Biochemist: A phenylalanine on one helix of our target, a bacterial DUF6922 domain-containing protein, sits surrounded by nonpolar side chains from a 67-residue minibinder.

The target is: MKVDIPKQIRPFLWSYDVSKLDLEKDKKRIITNVLNLGTKEATDWLFSVFEKKDIIEAVENPLPGEWNKRSLHFWALFLDANEGNITRQVL

The starting binder is: SALSPAKRAEVRRIGERMARDRLMRPKRDAFVSAMARMLGVSEADVERELRRVARRHGMSFDELDDQ

Backbone model:
Amino acid sequence: MKVDIPKQIRPFLWSYDVSKLDLEKDKKRIITNVLNLGTKEATDWLFSVFEKKDIIEAVENPLPGEWNKRSLHFWALFLDANEGNITRQVL
Amino acid sequence: SALSPAKRAEVRRIGERMARDRLMRPKRDAFVSAMARMLGVSEADVERELRRVARRHGMSFDELDDQ
């Protein structure tokens, strides 16, 4: 599935082949990168494309090593979600 | 444009939790925008309510967000 990626978040995804990004397969990683970035434009896009339940799932079951701890805590509070367990140590 | 009592309470609930936990100066603009979208209200109304929350906790509005 092809999706329009805002140009403001493309630099954070440039290490990925954007032409091969699949919104459904890459959903959790995209949500994680955008919520870590936290800019208004990227966040607006995120909430316009994904359902709230999918965003909550990404926060409650966080990708290991992908999250900034303070960002995860912030969005868990905002979404009234149970903050998922992560080990923020670089391993 | 004015917040209904229920919507004002929701902005206050989350804003007060953020103030209490000393969260997240970097994300104020994203918070305001996301909250306005979820509630179907203006960003100005959300920001106004957040300024009231900040004042009640002895904080400036700028301390709730970091550009």

Structural biologist: All structures and shifts in binding here are computed, with no measurement to confirm them.

Biochemist: The first variant changes binder Ile14 to Val and Leu23 to Ser. The originals touch target Phe78 and His73, respectively.

Structural biologist: It is a better predicted binder, so both carry forward. Val14 meets target Phe74 and Leu77, Ser23 grazes target Arg70, and binder Arg13 gains a hydrogen bond to target Leu77's backbone. Smaller side chains may let the first helix settle, though neither substitution is isolated.

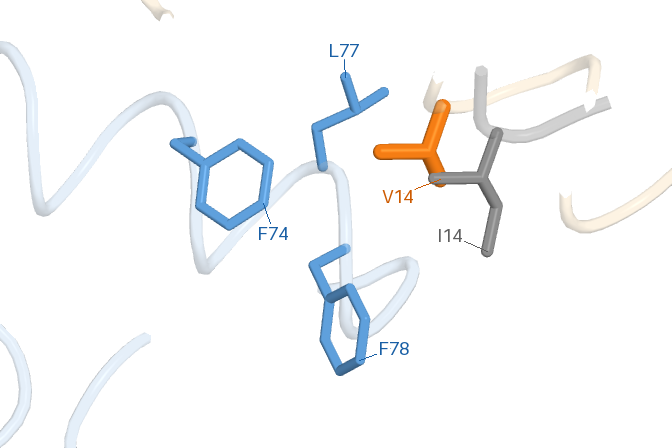
Ile14 to Val beside target Phe74, Leu77 and Phe78, with the old side chain gray, the new orange and target residues blue. These views use one predicted model apiece and draw its polar contacts as dashes; the description keeps to bonds found in a majority of the models.

Biochemist: What about Glu10 to Val with Asp29 to Pro? Glu10 skims target Phe78, while Asp29 rests against target Lys40.

Structural biologist: That gives a much poorer predicted binder, with no reliable placement on the target. Proline may distort the second helix.

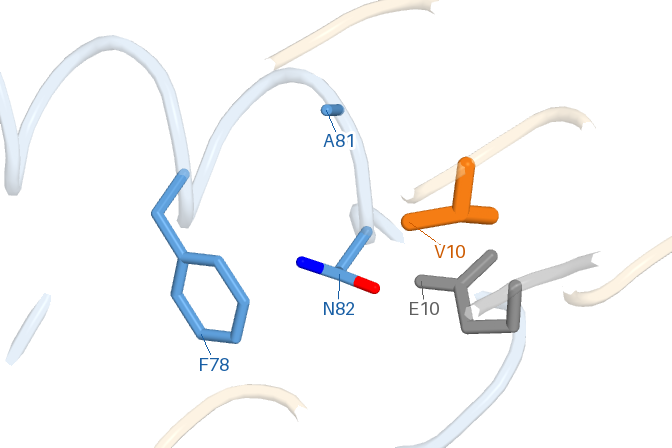
Glu10 to Val near target Phe78, Ala81 and Asn82.

Biochemist: And Arg13 to Ala with Met24 to Phe? Arg13 bonds to target Leu77's backbone, and loop residue Met24 covers target His73, Phe74 and Leu77.

Structural biologist: Predicted binding is about unchanged, and neither is kept. Phe24 touches only target Phe74. Binder Arg17 now bonds to the backbone of target Leu77 and Phe78, perhaps standing in for Arg13.

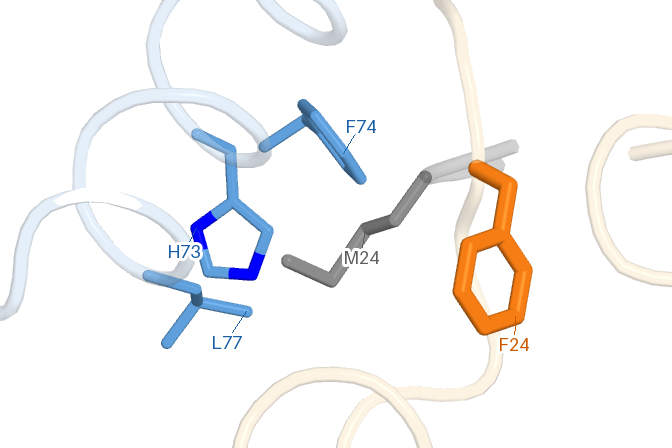
Met24 to Phe beside target His73, Phe74 and Leu77.

Biochemist: Met35 to Trp? This second-helix methionine leans on target Phe78.

Structural biologist: The variant is a far poorer predicted binder and finds no convincing pose. The indole is probably too bulky there.

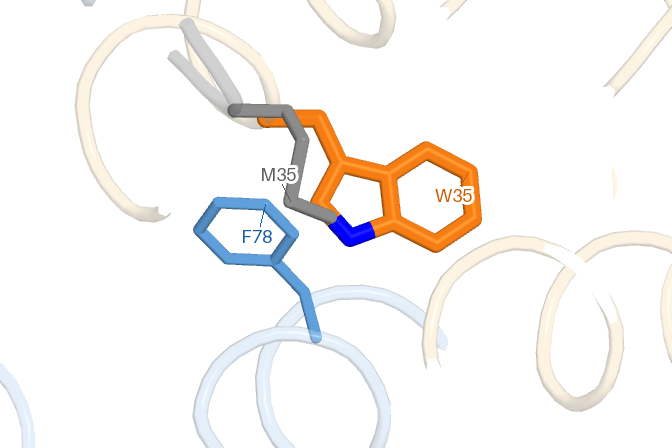
Met35 to Trp beside target Phe78.

Biochemist: Take Met24 to Leu, Asp29 to Glu and Ala30 to Leu together. Met24 lies across target His73, Phe74 and Leu77, and the others touch target Lys40.

Structural biologist: This much better predicted binder becomes the best design so far. Leu30 reaches target Gly38, Thr39 and Trp75, while Leu24 keeps only target His73 and Glu29 hardly meets target Lys40. Leu30 plausibly fills space that alanine leaves empty, but the gain belongs to the set.

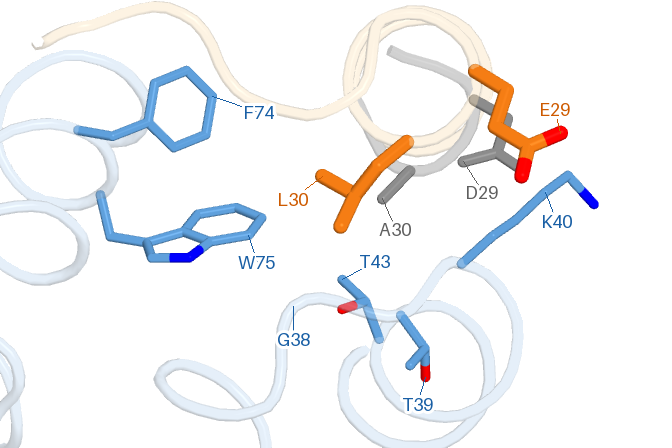
Ala30 to Leu and Asp29 to Glu near target Gly38, Thr39, Lys40 and Trp75.

Biochemist: Arg13 to Phe? The arginine now bonds to the backbone of target Leu77 and Phe78 and forms a salt bridge with target Asp80.

Structural biologist: It is a much poorer predicted binder, lacking a dependable pose. Phenylalanine cannot supply those polar interactions. Since alanine is tolerated in an earlier combination, the ring's bulk may matter too.

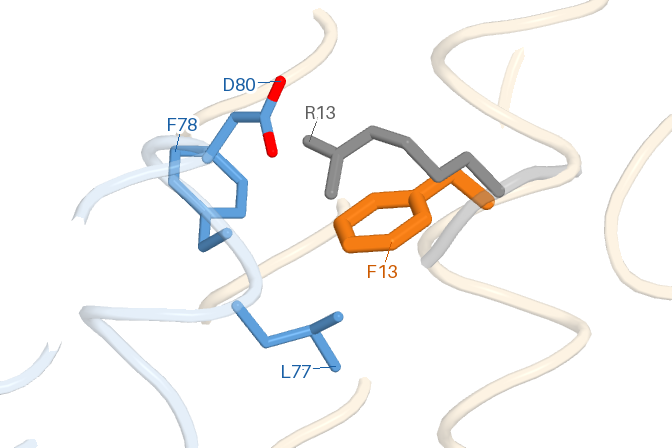
Arg13 to Phe, overlaid on the earlier pose, near target Leu77, Phe78 and Asp80.

Biochemist: What about Glu29 to Asp, where the glutamate only brushes target Lys40?

Structural biologist: Restoring aspartate makes a better predicted binder, now the best design so far. Asp29 rests on target Lys40, and binder Leu30 adds target Thr43. The shorter acid may seat the helix more snugly.

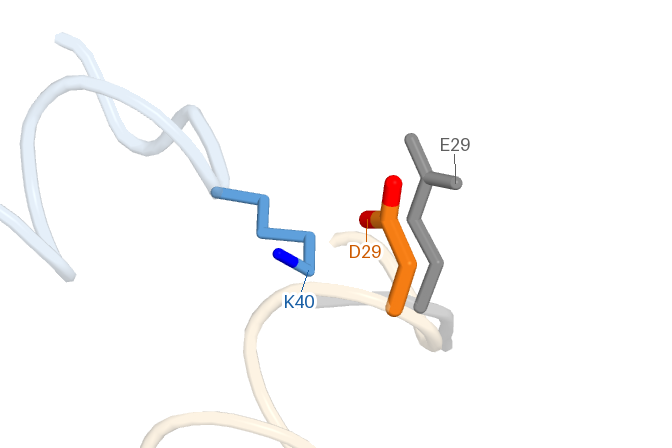
Glu29 to Asp beside target Lys40.

Biochemist: Met35 to Gln with Asp62 to Glu? Met35 touches target Phe78, while Asp62 has no consistent target partner.

Structural biologist: The pair yields a far poorer predicted binder. Gln35 still meets target Phe78 and Glu62 stays unengaged, so the likely cost is a polar amide against an aromatic face.

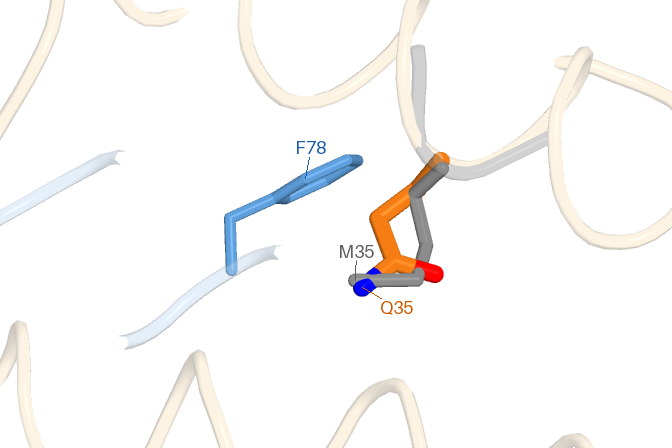
Met35 to Gln beside target Phe78.

Biochemist: How does Leu24 to Trp fare? The leucine sits against target His73.

Structural biologist: It is a much poorer predicted binder. Trp24 holds no lasting target contact, and binder Arg13 loses its bonds to the target backbone, although binder Arg17 gains one. Accommodating the large ring may shift the interface.

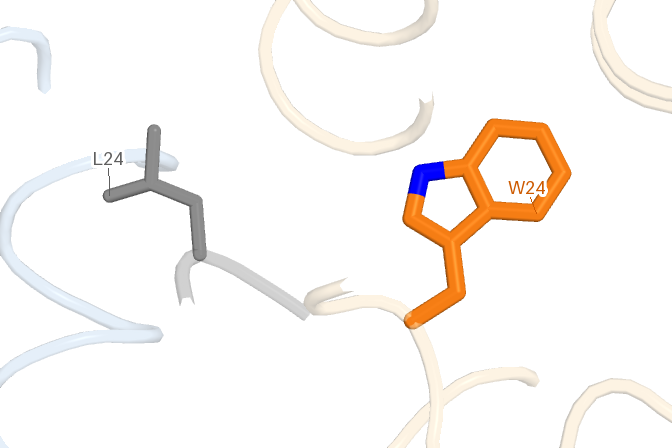
Leu24 to Trp, with the old binder overlaid on the new pose and no target residue close enough to draw.

Biochemist: Consider Arg17 to Pro, Asp29 to Glu and Met38 to Phe. On the target, Arg17 touches Leu77, Asp29 touches Lys40, and Met38 spans Lys52 and Phe78.

Structural biologist: A poorer predicted binder results. Those contacts persist, and Phe38 adds target Phe47 and Leu79, so contacts alone don't explain it. A helical proline and the previously disfavored glutamate may outweigh the extra packing.

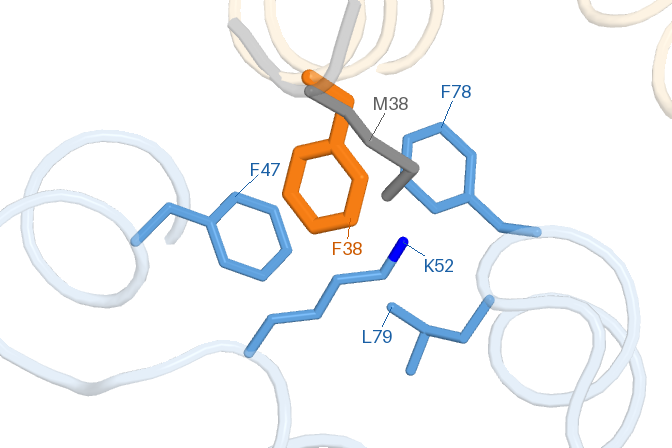
Met38 to Phe among target Phe47, Lys52, Phe78 and Leu79.

Biochemist: In the loop, Arg22 to His and Leu24 to Ile? Arg22 grazes target Arg70, and Leu24 meets target His73.

Structural biologist: That is a poorer predicted binder. His22's backbone bonds to target Arg70 and Ile24 adds target Phe74, but binder Leu30 loses target Thr43. The loop's gains may come at the second helix's expense.

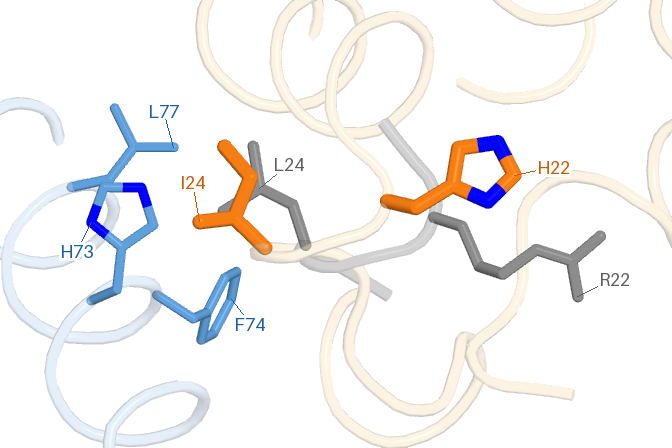
Leu24 to Ile and Arg22 to His, with target His73, Phe74 and Leu77.

Biochemist: Arg13 to Glu with Leu30 to Ser? Arg13 pairs with target Asp80, and Leu30 nestles among target Gly38, Thr39, Lys40, Thr43 and Trp75.

Structural biologist: They make a far poorer predicted binder whose placement is uncertain. Glutamate probably repels target Asp80, while serine gives up leucine's nonpolar bulk.

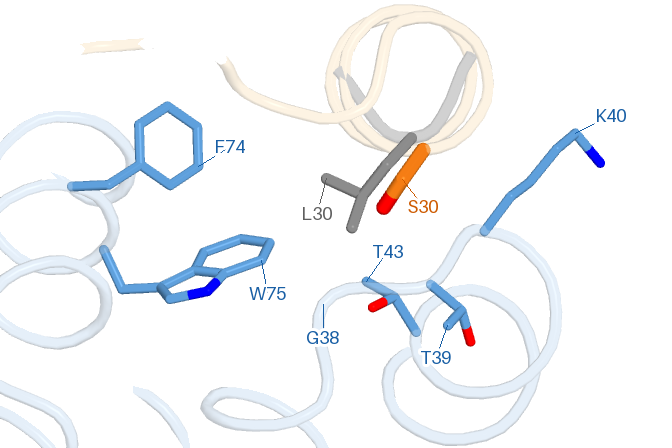
Leu30 to Ser, overlaid on the earlier pose, near target Gly38, Thr39, Thr43 and Trp75.

Biochemist: What of Leu24 to Arg, Lys27 to Leu and Asp29 to Gly? The originals touch target His73, Gly38 (faintly) and Lys40, respectively.

Structural biologist: The combination is a much poorer predicted binder. Arg24 forms a salt bridge with target Glu83 and Leu27 meets target Arg70, but Gly29 disengages and binder Ser33 loses its hydrogen bond to target Asp44. Glycine may loosen the second helix.

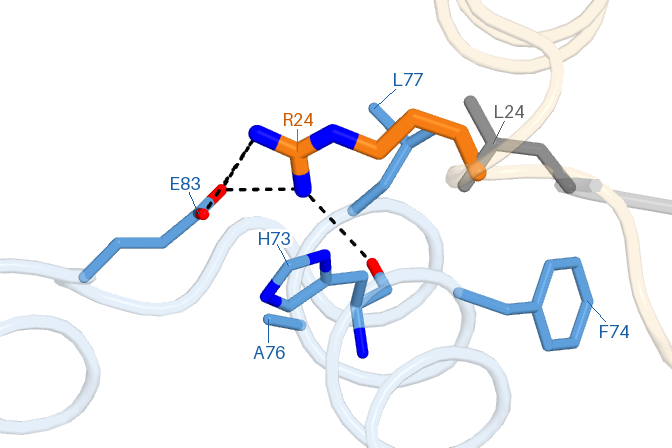
Leu24 to Arg near target His73, Leu77 and Glu83.

Biochemist: And Met35 to Phe, at the contact with target Phe78?

Structural biologist: It produces a far poorer predicted binder. Phe35 reaches that ring, but binder Phe31 loses it, suggesting that a rigid aromatic crowds a spot where flexible methionine fits.

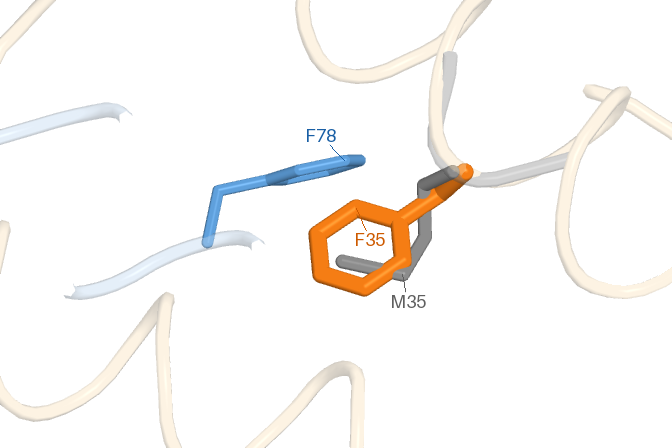
Met35 to Phe beside target Phe78.

Biochemist: Leu30 to Gln with Phe31 to Val? Leu30 occupies the patch by target Trp75, and Phe31 spans target Phe74 and Phe78.

Structural biologist: This variant is a much poorer predicted binder. Gln30 trades its packing for a hydrogen bond to target Gly38's backbone, and Val31 retains only target Phe74. Reduced hydrophobic burial is the likely cause.

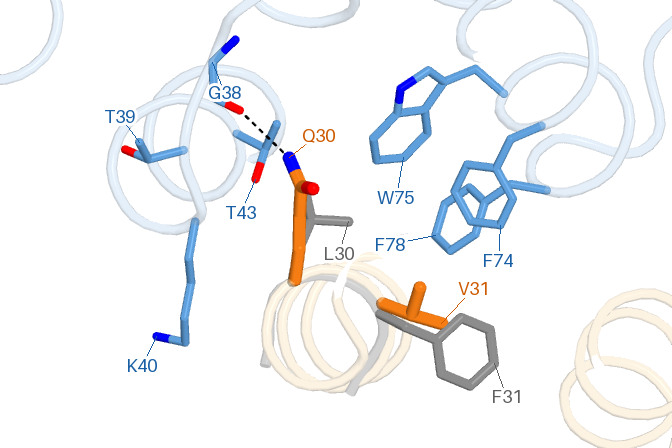
Leu30 to Gln and Phe31 to Val near target Gly38, Phe74, Trp75 and Phe78.

Biochemist: Arg13 to Tyr with Ala34 to Met? Arg13 holds target Asp80 and the nearby backbone, while Ala34 abuts target Phe78.

Structural biologist: A far poorer predicted binder emerges, without a trustworthy pose. Tyrosine lacks the charge, and methionine may overfill alanine's space.

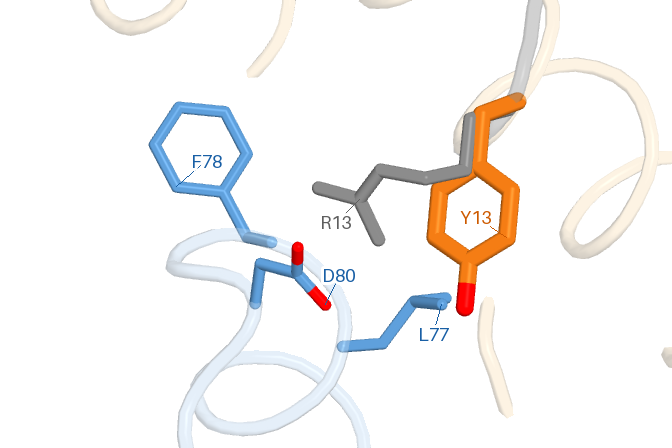
Arg13 to Tyr, overlaid on the earlier pose, near target Leu77, Phe78 and Asp80.

Biochemist: How about Arg13 to Ile, Leu24 to Met and Asp29 to Ser? Their target partners include Asp80, His73 and Lys40, respectively.

Structural biologist: Together they give a much poorer predicted binder with no clear docking position. Losing arginine's polar bonds may contribute, but the effects can't be separated.

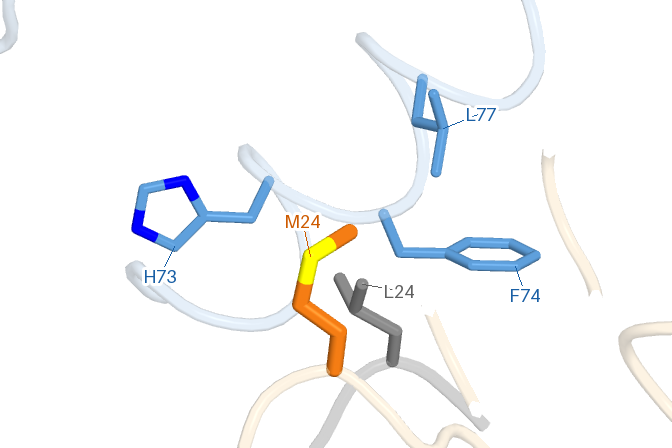
Leu24 to Met near target His73, Phe74 and Leu77.

Biochemist: And Lys27 to His, Leu30 to Tyr and Met38 to Tyr? Lys27 skims target Gly38, Leu30 sits by target Trp75, and Met38 touches target Lys52 and Phe78.

Structural biologist: It is a far poorer predicted binder, and it docks differently. His27 bonds to target Arg70, Tyr30 moves to target Arg70 and Ser71, and Tyr38 meets target Thr43, Trp75 and Phe78. The tyrosines may be too large for the earlier arrangement.

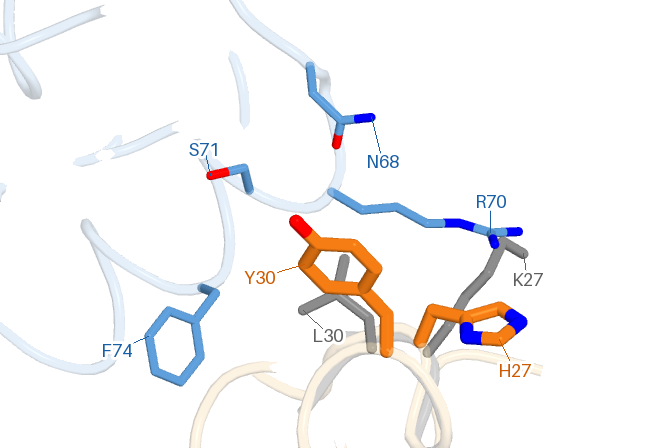
Leu30 to Tyr and Lys27 to His near target Arg70 and Ser71, with the old binder overlaid on the new pose.

Biochemist: Which design comes out best overall?

Structural biologist: The one carrying Ile14 to Val, Leu23 to Ser, Met24 to Leu and Ala30 to Leu, with Asp29 restored. It is a much better predicted binder than the start.

Its sequence is: SALSPAKRAEVRRVGERMARDRSLRPKRDLFVSAMARMLGVSEADVERELRRVARRHGMSFDELDDQ

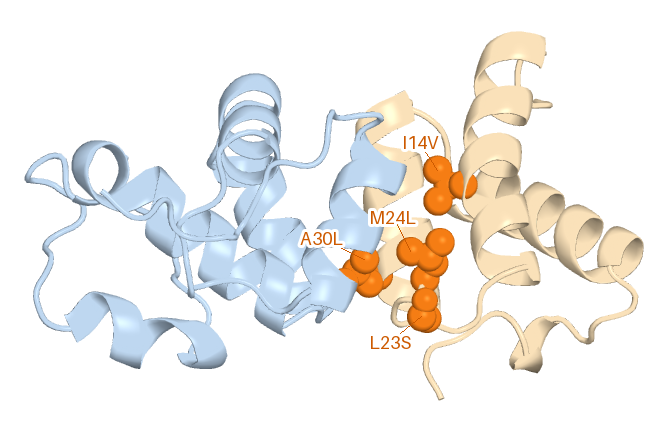
The final complex, with the target pale blue, the binder pale orange and side chains differing from the start as orange spheres.

Biochemist: So what does this target want from a binder?

Structural biologist: The predictions favor closely fitted nonpolar side chains on the binder's second helix: Leu30 beside target Trp75, and Phe31, Ala34, Met35 and Met38 around target Phe78. At the edges, they favor Arg13 engaging target Asp80 and the neighboring backbone, aspartate over glutamate at binder position 29, and modest side chains at 14, 23 and 24.

They disfavor aromatics at binder position 35, tryptophan at 24 and phenylalanine at 13. Less certainly, because these substitutions come in groups, they argue against polar residues at 30 or 35, an acid at 13, and proline or glycine within the contacting helices.